# Minibinder variants against the Dickeya chrysanthemi proteinase inhibitor

The target was the proteinase inhibitor from Dickeya chrysanthemi.

Target sequence: SSLRLPSAAELSGQWVLSGAEQHCDIRLNTDVLDGTTWKLAGDTACLQKLLPEAPVGWRPTPDGLTLTQADGSAVAFFSRNRDRYEHKLVDGSVRTLKKKA

Starting binder sequence: GKLRRLYYIRIELEGRLFEAYVLYEGGKIKFIYVFKGASKALLRKVVRVVLEKFEAYKRGEEEDFQEADLEEEQVERFRKAAEKLARKLASQ

Predicted starting complex, target first:
């Protein structure tokens, strides 16, 4: 079976990135970074604690979303699991994205 | 809105992760788009790998593609990006 690709508008808004008892507020914007990637806003210092690089962009995927560097390259792939989006780091620890209500 | 079927894959090549979409209609690949993040040489390799994996997928020998349904606006965005990529890769 197939998965509908969400629109950027559908996923946009306020989100929380969590892991290792840290929480970072981020905004997934519908302002375009380039033709296939949108802008992400958040505290660089906070994001760098949770991911190998602080993302500045994002895009929807069929099974979740990707956070990106400015050139569109992937920082982390998050897969949807119910109301959460999860990314497993190389060391096995998990990072979670969840949209704020 | 009319939904179009595309095929999505994530692959790793030379220690880097890539995402790609393939539009396949009427027995033909209409475009392949690879999200940027590499040199021209590496991107050419990625496109070749995506193509090879898609041929294997059609034979039932590859399981990493996901079938995705996209709105026309989303498809057009990727088509324009794929045309730009194709011109870039052809301009050696």
């Amino acid at each position: 079976s197939s998965l509908r690709l969400p629109s950027a508008a559908e996923l946009s808004g306020q989100w929380v990135l969590s892991g290792a008892e840290q929480h970072c507020d981020i905004r997934l914007n519908t302002d375009v970074l380039d033709g296939t990637t949108w802008k992400l806003a958040g505290d660089t210092a906070c994001l760098q604690k949770l991911l190998p690089e602080a993302p500045v962009g994002w895009r929807p995927t069929p099974d979740g979303l990707t956070l990106t560097q400015a050139d569109g390259s992937a920082v982390a792939f998050f897969s949807r699991n119910r109301d959460r989006y999860e990314h497993k780091l190389v060391d096995g620890s998990v990072r979670t994205l969840k949209k704020k209500a | 809105g009319k939904l179009r079927r595309l095929y999505y894959i994530r692959i790793e090549l030379e220690g880097r992760l890539f995402e790609a979409y393939v539009l396949y209609e009427g027995g033909k690949i209409k475009f392949i788009y690879v999200f940027k993040g590499a040199s021209k040489a590496l991107l050419r390799k990625v496109v070749r790998v995506v193509l090879e994996k898609f041929e294997a997928y059609k034979r039932g020998e590859e399981e990493d593609f996901q079938e995705a349904d996209l709105e026309e606006e989303q498809v057009e965005r990727f088509r324009k990006a794929a045309e730009k990529l194709a011109r870039k890769l052809a301009s050696q």

All structures and changes in binding were computed, not measured.

## Trial 1: R4→V

Binder R4, in strand 1, had no steady contact with the target. Applied to this binder, R4→V was predicted to be neutral for binding. The valine found no partner either, which probably explains the indifference. The starting design remained the baseline.

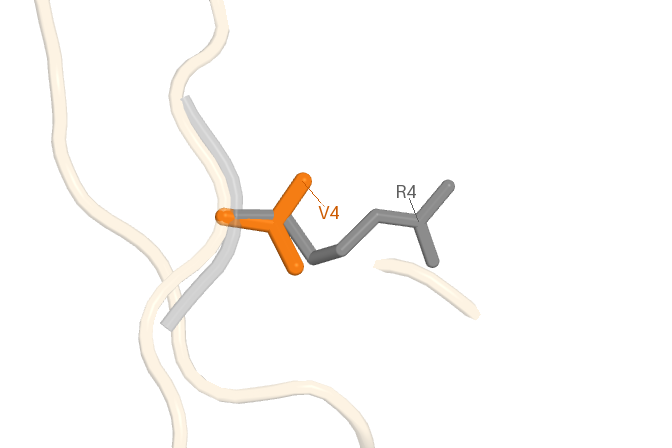
R4→V, with the old side chain gray and the new one orange; target residues, blue in other close-ups, are too distant to appear. Here and below, any dashes link polar atoms that lie close in one sampled model; a bond that most other predictions lack is treated as absent in the text.

## Trial 2: E67→P

Binder E67, in strand 4, lay against target S2 and shared a backbone hydrogen bond with target L3. The swap slightly improved predicted affinity and entered the baseline. Proline kept both contacts, while binder Q66 moved its hydrogen bond from target D63 to the S1 backbone and met target L3. The ring may have stiffened this stretch beside the target's N-terminus.

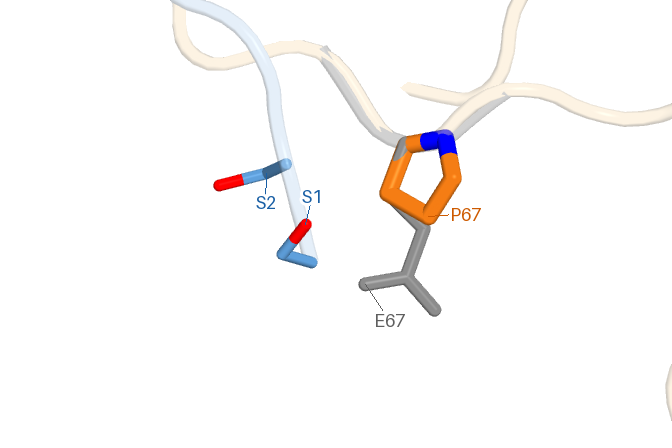
E67→P beside target S1 and S2.

## Trial 3: E19→Y

Binder E19, in strand 2, formed a salt bridge with target R59, hydrogen-bonded to T66, and rested against T66 and F77. Carrying E19→Y, the binder was greatly impaired in predicted binding, and the swap was dropped. Tyrosine kept the hydrogen bond and touched target T61 and F77, but the salt bridge was gone. Depriving target R59 of its countercharge was the likely cost, although the bulky ring may also have mattered.

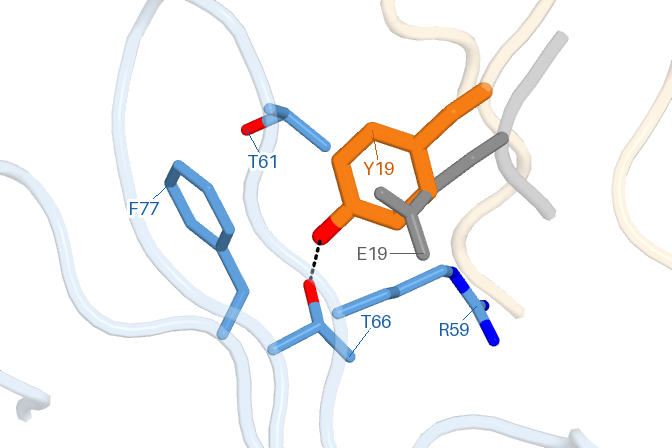
E19→Y with target R59, T61, T66 and F77.

## Trial 4: Y21→F/Q66→Y/R77→Y

Binder Y21 (strand 2) touched target P62, and binder Q66 (strand 4) met target S1 and L3. Binder R77 (helix 2) lay along target G35, T36 and W38, hydrogen-bonding to the G35 backbone. Together, the swaps were predicted to be detrimental to binding and were discarded. F21 added target L5, Y66 shifted to target D63, and Y77 kept the hydrogen bond but lost target W38. That loss may have contributed, but no swap was tested alone.

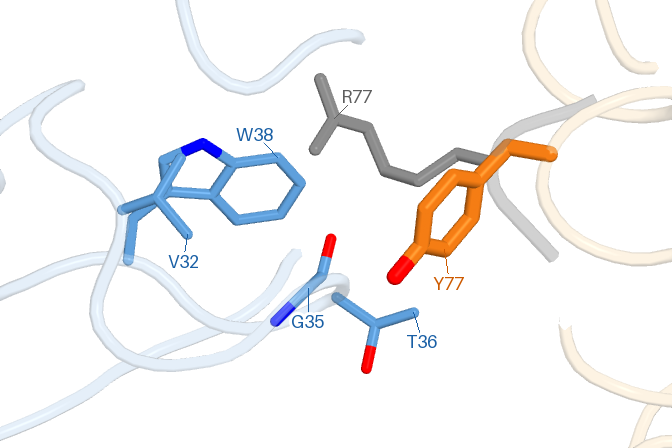
R77→Y with target V32, G35, T36 and W38.

## Trial 5: Q66→L/R77→L/F78→L

Binder Q66 met target S1 and L3. In binder helix 2, R77 covered target G35, T36 and W38, and F78 leaned on target L5 and T36. The swaps left predicted affinity about as it was, and the baseline stood. L66 touched target D63, L77 only grazed target G35, and L78 had no steady partner. The contacts did not explain why loosening the helix's hold cost so little.

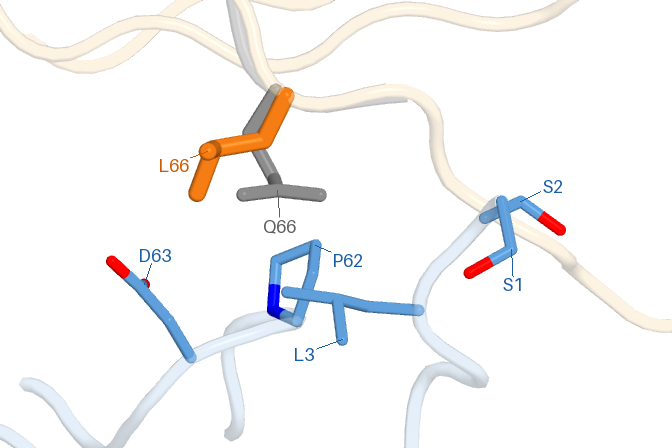
Q66→L with target S1, L3, P62 and D63.

## Trial 6: F35→M/Q66→L/A68→V

Binder F35, in a loop, rested on target T36 and R59. In binder strand 4, Q66 met target S1 and L3, and A68 touched target P62. With these swaps, the binder was essentially unchanged in modelled binding, so none was kept. M35 retained only target R59, L66 touched target L3 and D63, and V68 added target L3 and R4. Gains along the strand may have offset losses elsewhere.

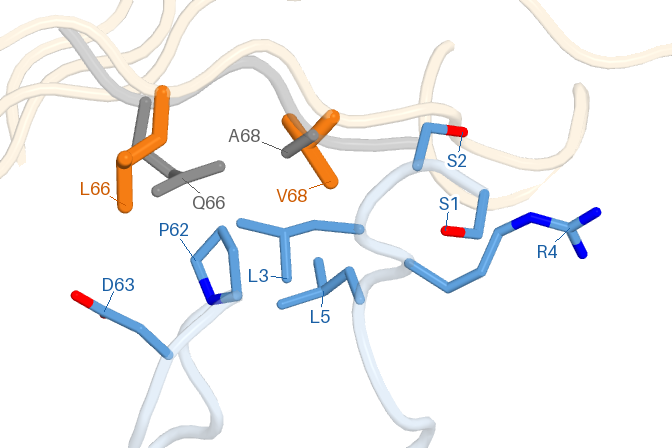
A68→V and Q66→L with target S1 through L5, P62 and D63.

## Trial 7: Q66→R/D69→Q/A81→Q

Binder Q66 contacted target S1 and L3. Further along the strand, D69 hydrogen-bonded to target S2 and paired its backbone with target L3 and L5, while binder A81 (helix 2) brushed target T36. The combination was predicted to be slightly detrimental to binding and was set aside. R66 formed a salt bridge with target D63, Q69 kept its hydrogen bonds and lay against target S2 and R4, and Q81 stayed peripheral. Binder R5 lost target S2 and binder L17 lost target F77, but the contacts offered no clear cause.

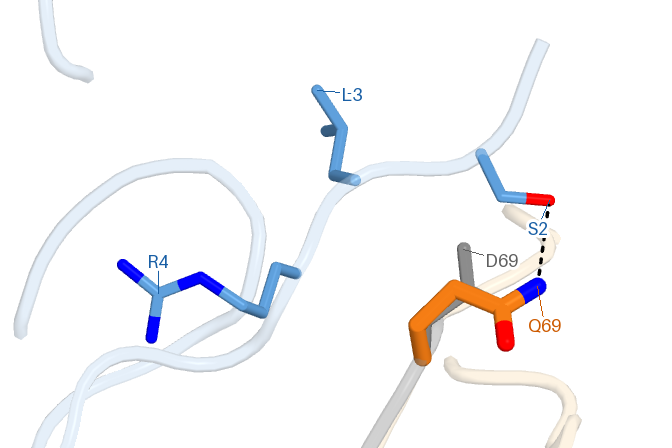
D69→Q with target S2, L3 and R4.

## Trial 8: F35→P

The ring of binder F35 sat against target T36 and R59. The swap sharply weakened predicted affinity and was not kept. Proline touched only target R59, the adjoining binder loop made new contacts with target D71, G72 and S73, and binder Y21 lost target P62. Methionine had also given up T36 in trial 6 without a net penalty, so proline's backbone constraint, in this particular loop sequence, seemed the likelier problem.

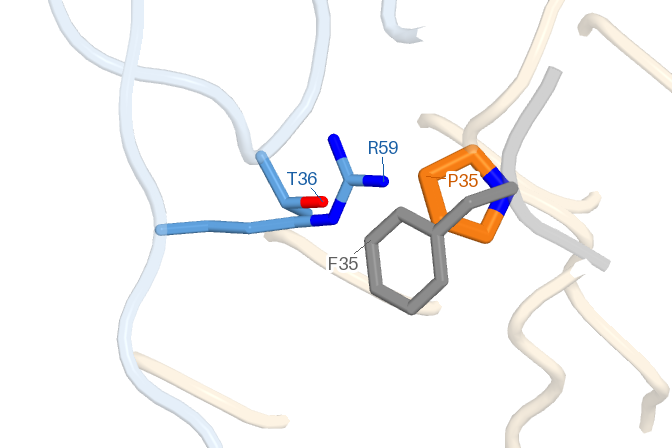
F35→P with target T36 and R59.

## Trial 9: G37→H

Binder G37, in the same loop, only skimmed target D71 and S73. Carrying G37→H, the binder roughly matched the baseline in predicted binding, so glycine stayed. H37 hydrogen-bonded to target D34, D71 and S73 and touched G72, while binder L17 and E19 lost target F77 and binder F35 lost target T36. The swap apparently traded one set of contacts for another.

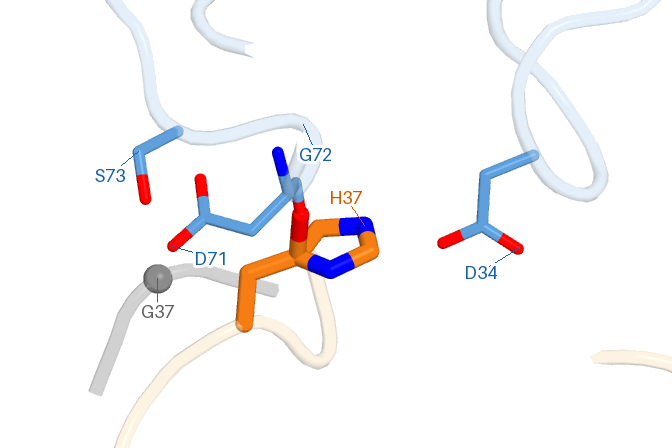
G37→H with target D34, D71, G72 and S73.

## Trial 10: K36→P/Q66→I/L70→V

Binder loop residue K36 made glancing contact with target D71, G72 and S73. In binder strand 4, Q66 met target S1 and L3, and L70 touched target L5. The swaps were predicted to be beneficial for binding, and all three joined the baseline. P36 settled against target G72 and S73, I66 spanned target L3 and D63, and V70 kept target L5, which binder Y21 now also reached. Proline may have steadied the loop, and β-branched residues generally suit strands, but the individual contributions were not separated.

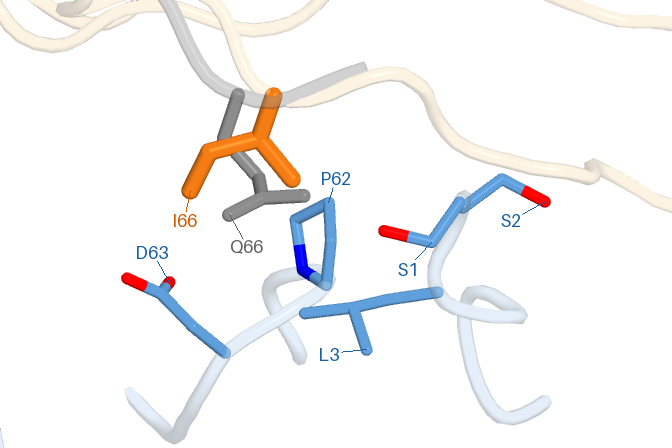
Q66→I with target S1, L3, P62 and D63.

## Trial 11: F35→T/P67→E/A68→V

In this baseline, binder F35 touched target R59, binder P67 met target S2 and the L3 backbone, and binder A68 touched target P62. The swaps left computed affinity about the same and were not adopted. T35 kept target R59, E67 kept only the backbone bond, and V68 added target R4 and L5. Binder Y21 lost target P62 and binder I66 lost target D63, so gains and losses may have cancelled.

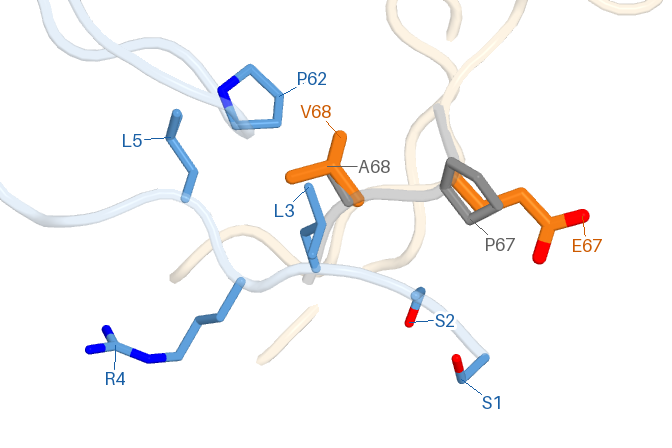
A68→V and P67→E with target S1 through L5 and P62.

## Trial 12: Y8→T/I66→V/A68→M

Binder Y8, in strand 1, covered target T61 and P62. Binder I66 spanned target L3 and D63, and binder A68 touched target P62. With these swaps, the binder was impaired in predicted binding, and the baseline held. T8 scarcely reached target P62 and V66 lost steady contact, although M68 added target L5. The salt bridge from binder R10 to target D63 also disappeared, as did the hydrogen bond from binder E19 to target T66. Shrinking two side chains plausibly left the target's T61–D63 loop poorly supported.

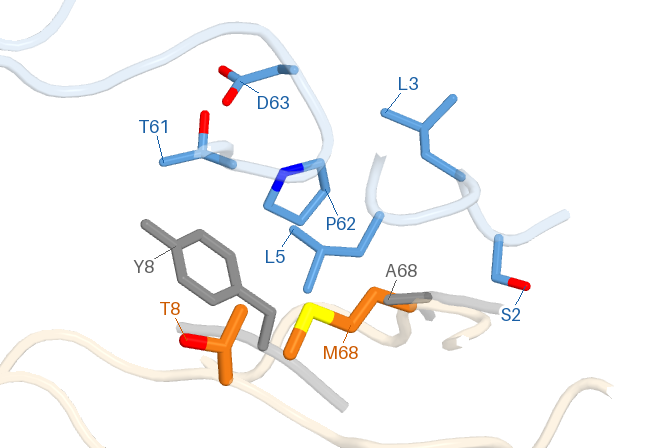
A68→M and Y8→T with target L5, T61, P62 and D63.

## Trial 13: R5→L/K58→L

Binder R5 (strand 1) hydrogen-bonded to target S2, while binder K58 (helix 1) had no steady target contact. The pair was predicted to be neutral for binding and was not carried forward. The leucine at position 5 merely brushed target S2, and the one at 58 found no partner. The lost hydrogen bond probably contributed little.

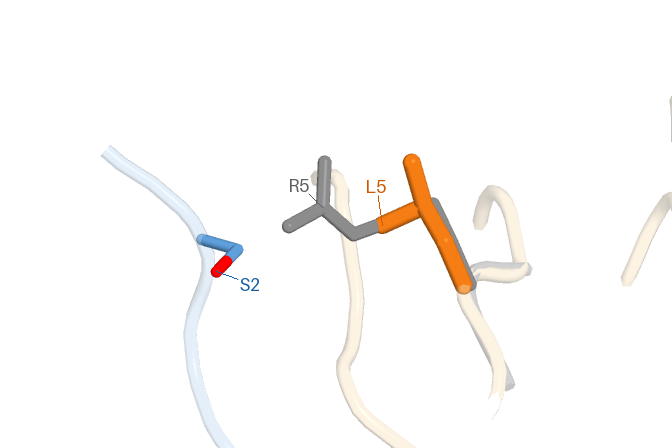
R5→L beside target S2.

## Trial 14: F35→P/D69→E/R77→E

Binder F35 touched target R59, and binder D69 bonded to target S2, L3 and L5. Binder R77 by now only grazed target V32, G35 and W38. The swaps made little difference to expected affinity, leaving the baseline in place. P35 kept target R59, E69 kept its bonds and lay against target S2 and R4, and E77 had no steady contact. The large penalty of trial 8 did not recur, perhaps because binder P36 had changed the loop or because the accompanying swaps compensated.

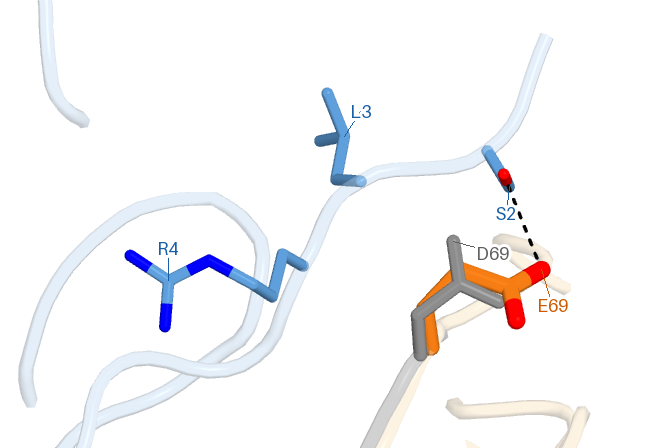
D69→E with target S2, L3 and R4.

## Trial 15: K2→E/P67→E

Binder K2, in a loop, had no steady target contact, while binder P67 lay against target S2 and bonded to the L3 backbone. Carrying both swaps, the binder was improved in predicted binding and became the baseline. E2 found no partner, and E67 kept proline's contacts. Binder Y33 gained a hydrogen bond to target T36 and binder E19 again rested against target T66, while binder P36 lost target G72 and S73. Added negative charge may have helped, but the contacts did not explain the gain or assign it to either swap.

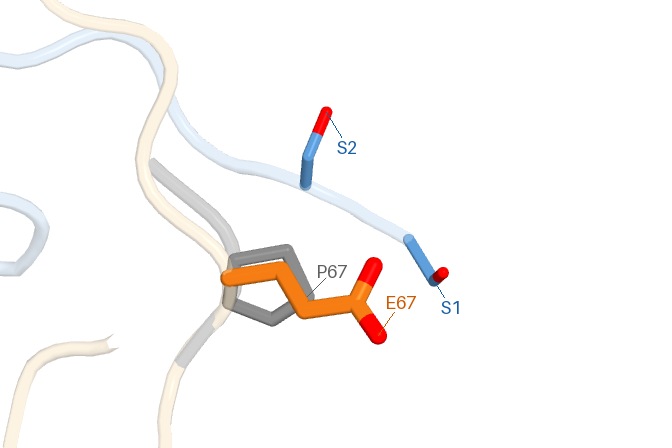
P67→E beside target S1 and S2.

## The best design

The best design came from trial 15 and was predicted to bind far better than the start. It carried K2→E/K36→P/Q66→I/L70→V, with position 67 back at its original glutamate.

Final binder sequence: GELRRLYYIRIELEGRLFEAYVLYEGGKIKFIYVFPGASKALLRKVVRVVLEKFEAYKRGEEEDFIEADVEEEQVERFRKAAEKLARKLASQ

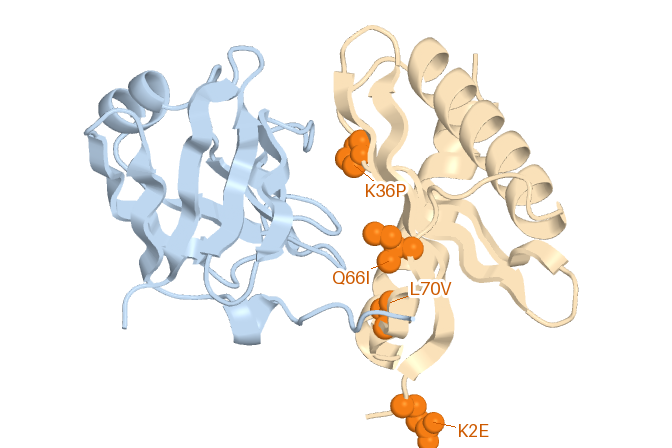
The final complex, with the target pale blue, the binder pale orange, and side chains that differ from the start as orange spheres.

## What this target wants from a binder

The predictions favored a binder strand paired with the target's N-terminus, through backbone hydrogen bonds from positions 67 and 69 to target L3 and L5. These bonds survived every swap at those positions. The best design flanked them with β-branched, nonpolar I66 and V70, which arrived together with loop residue P36.

Across the binder's sheet, the clearest preference was for glutamate at 19, facing target R59 and T66. Aromatic Y8 and Y21 and small A68 surrounded target P62, while binder R10 paired with target D63. Binder Y33, F35 and F78 met target T36, although the last two could be replaced in some combinations.

The predictions argued against tyrosine at 19, proline at 35 in the original loop, and the combination that shrank positions 8 and 66 while enlarging 68. Extra contacts from H37 or V68 brought no net predicted gain in the variants that carried them.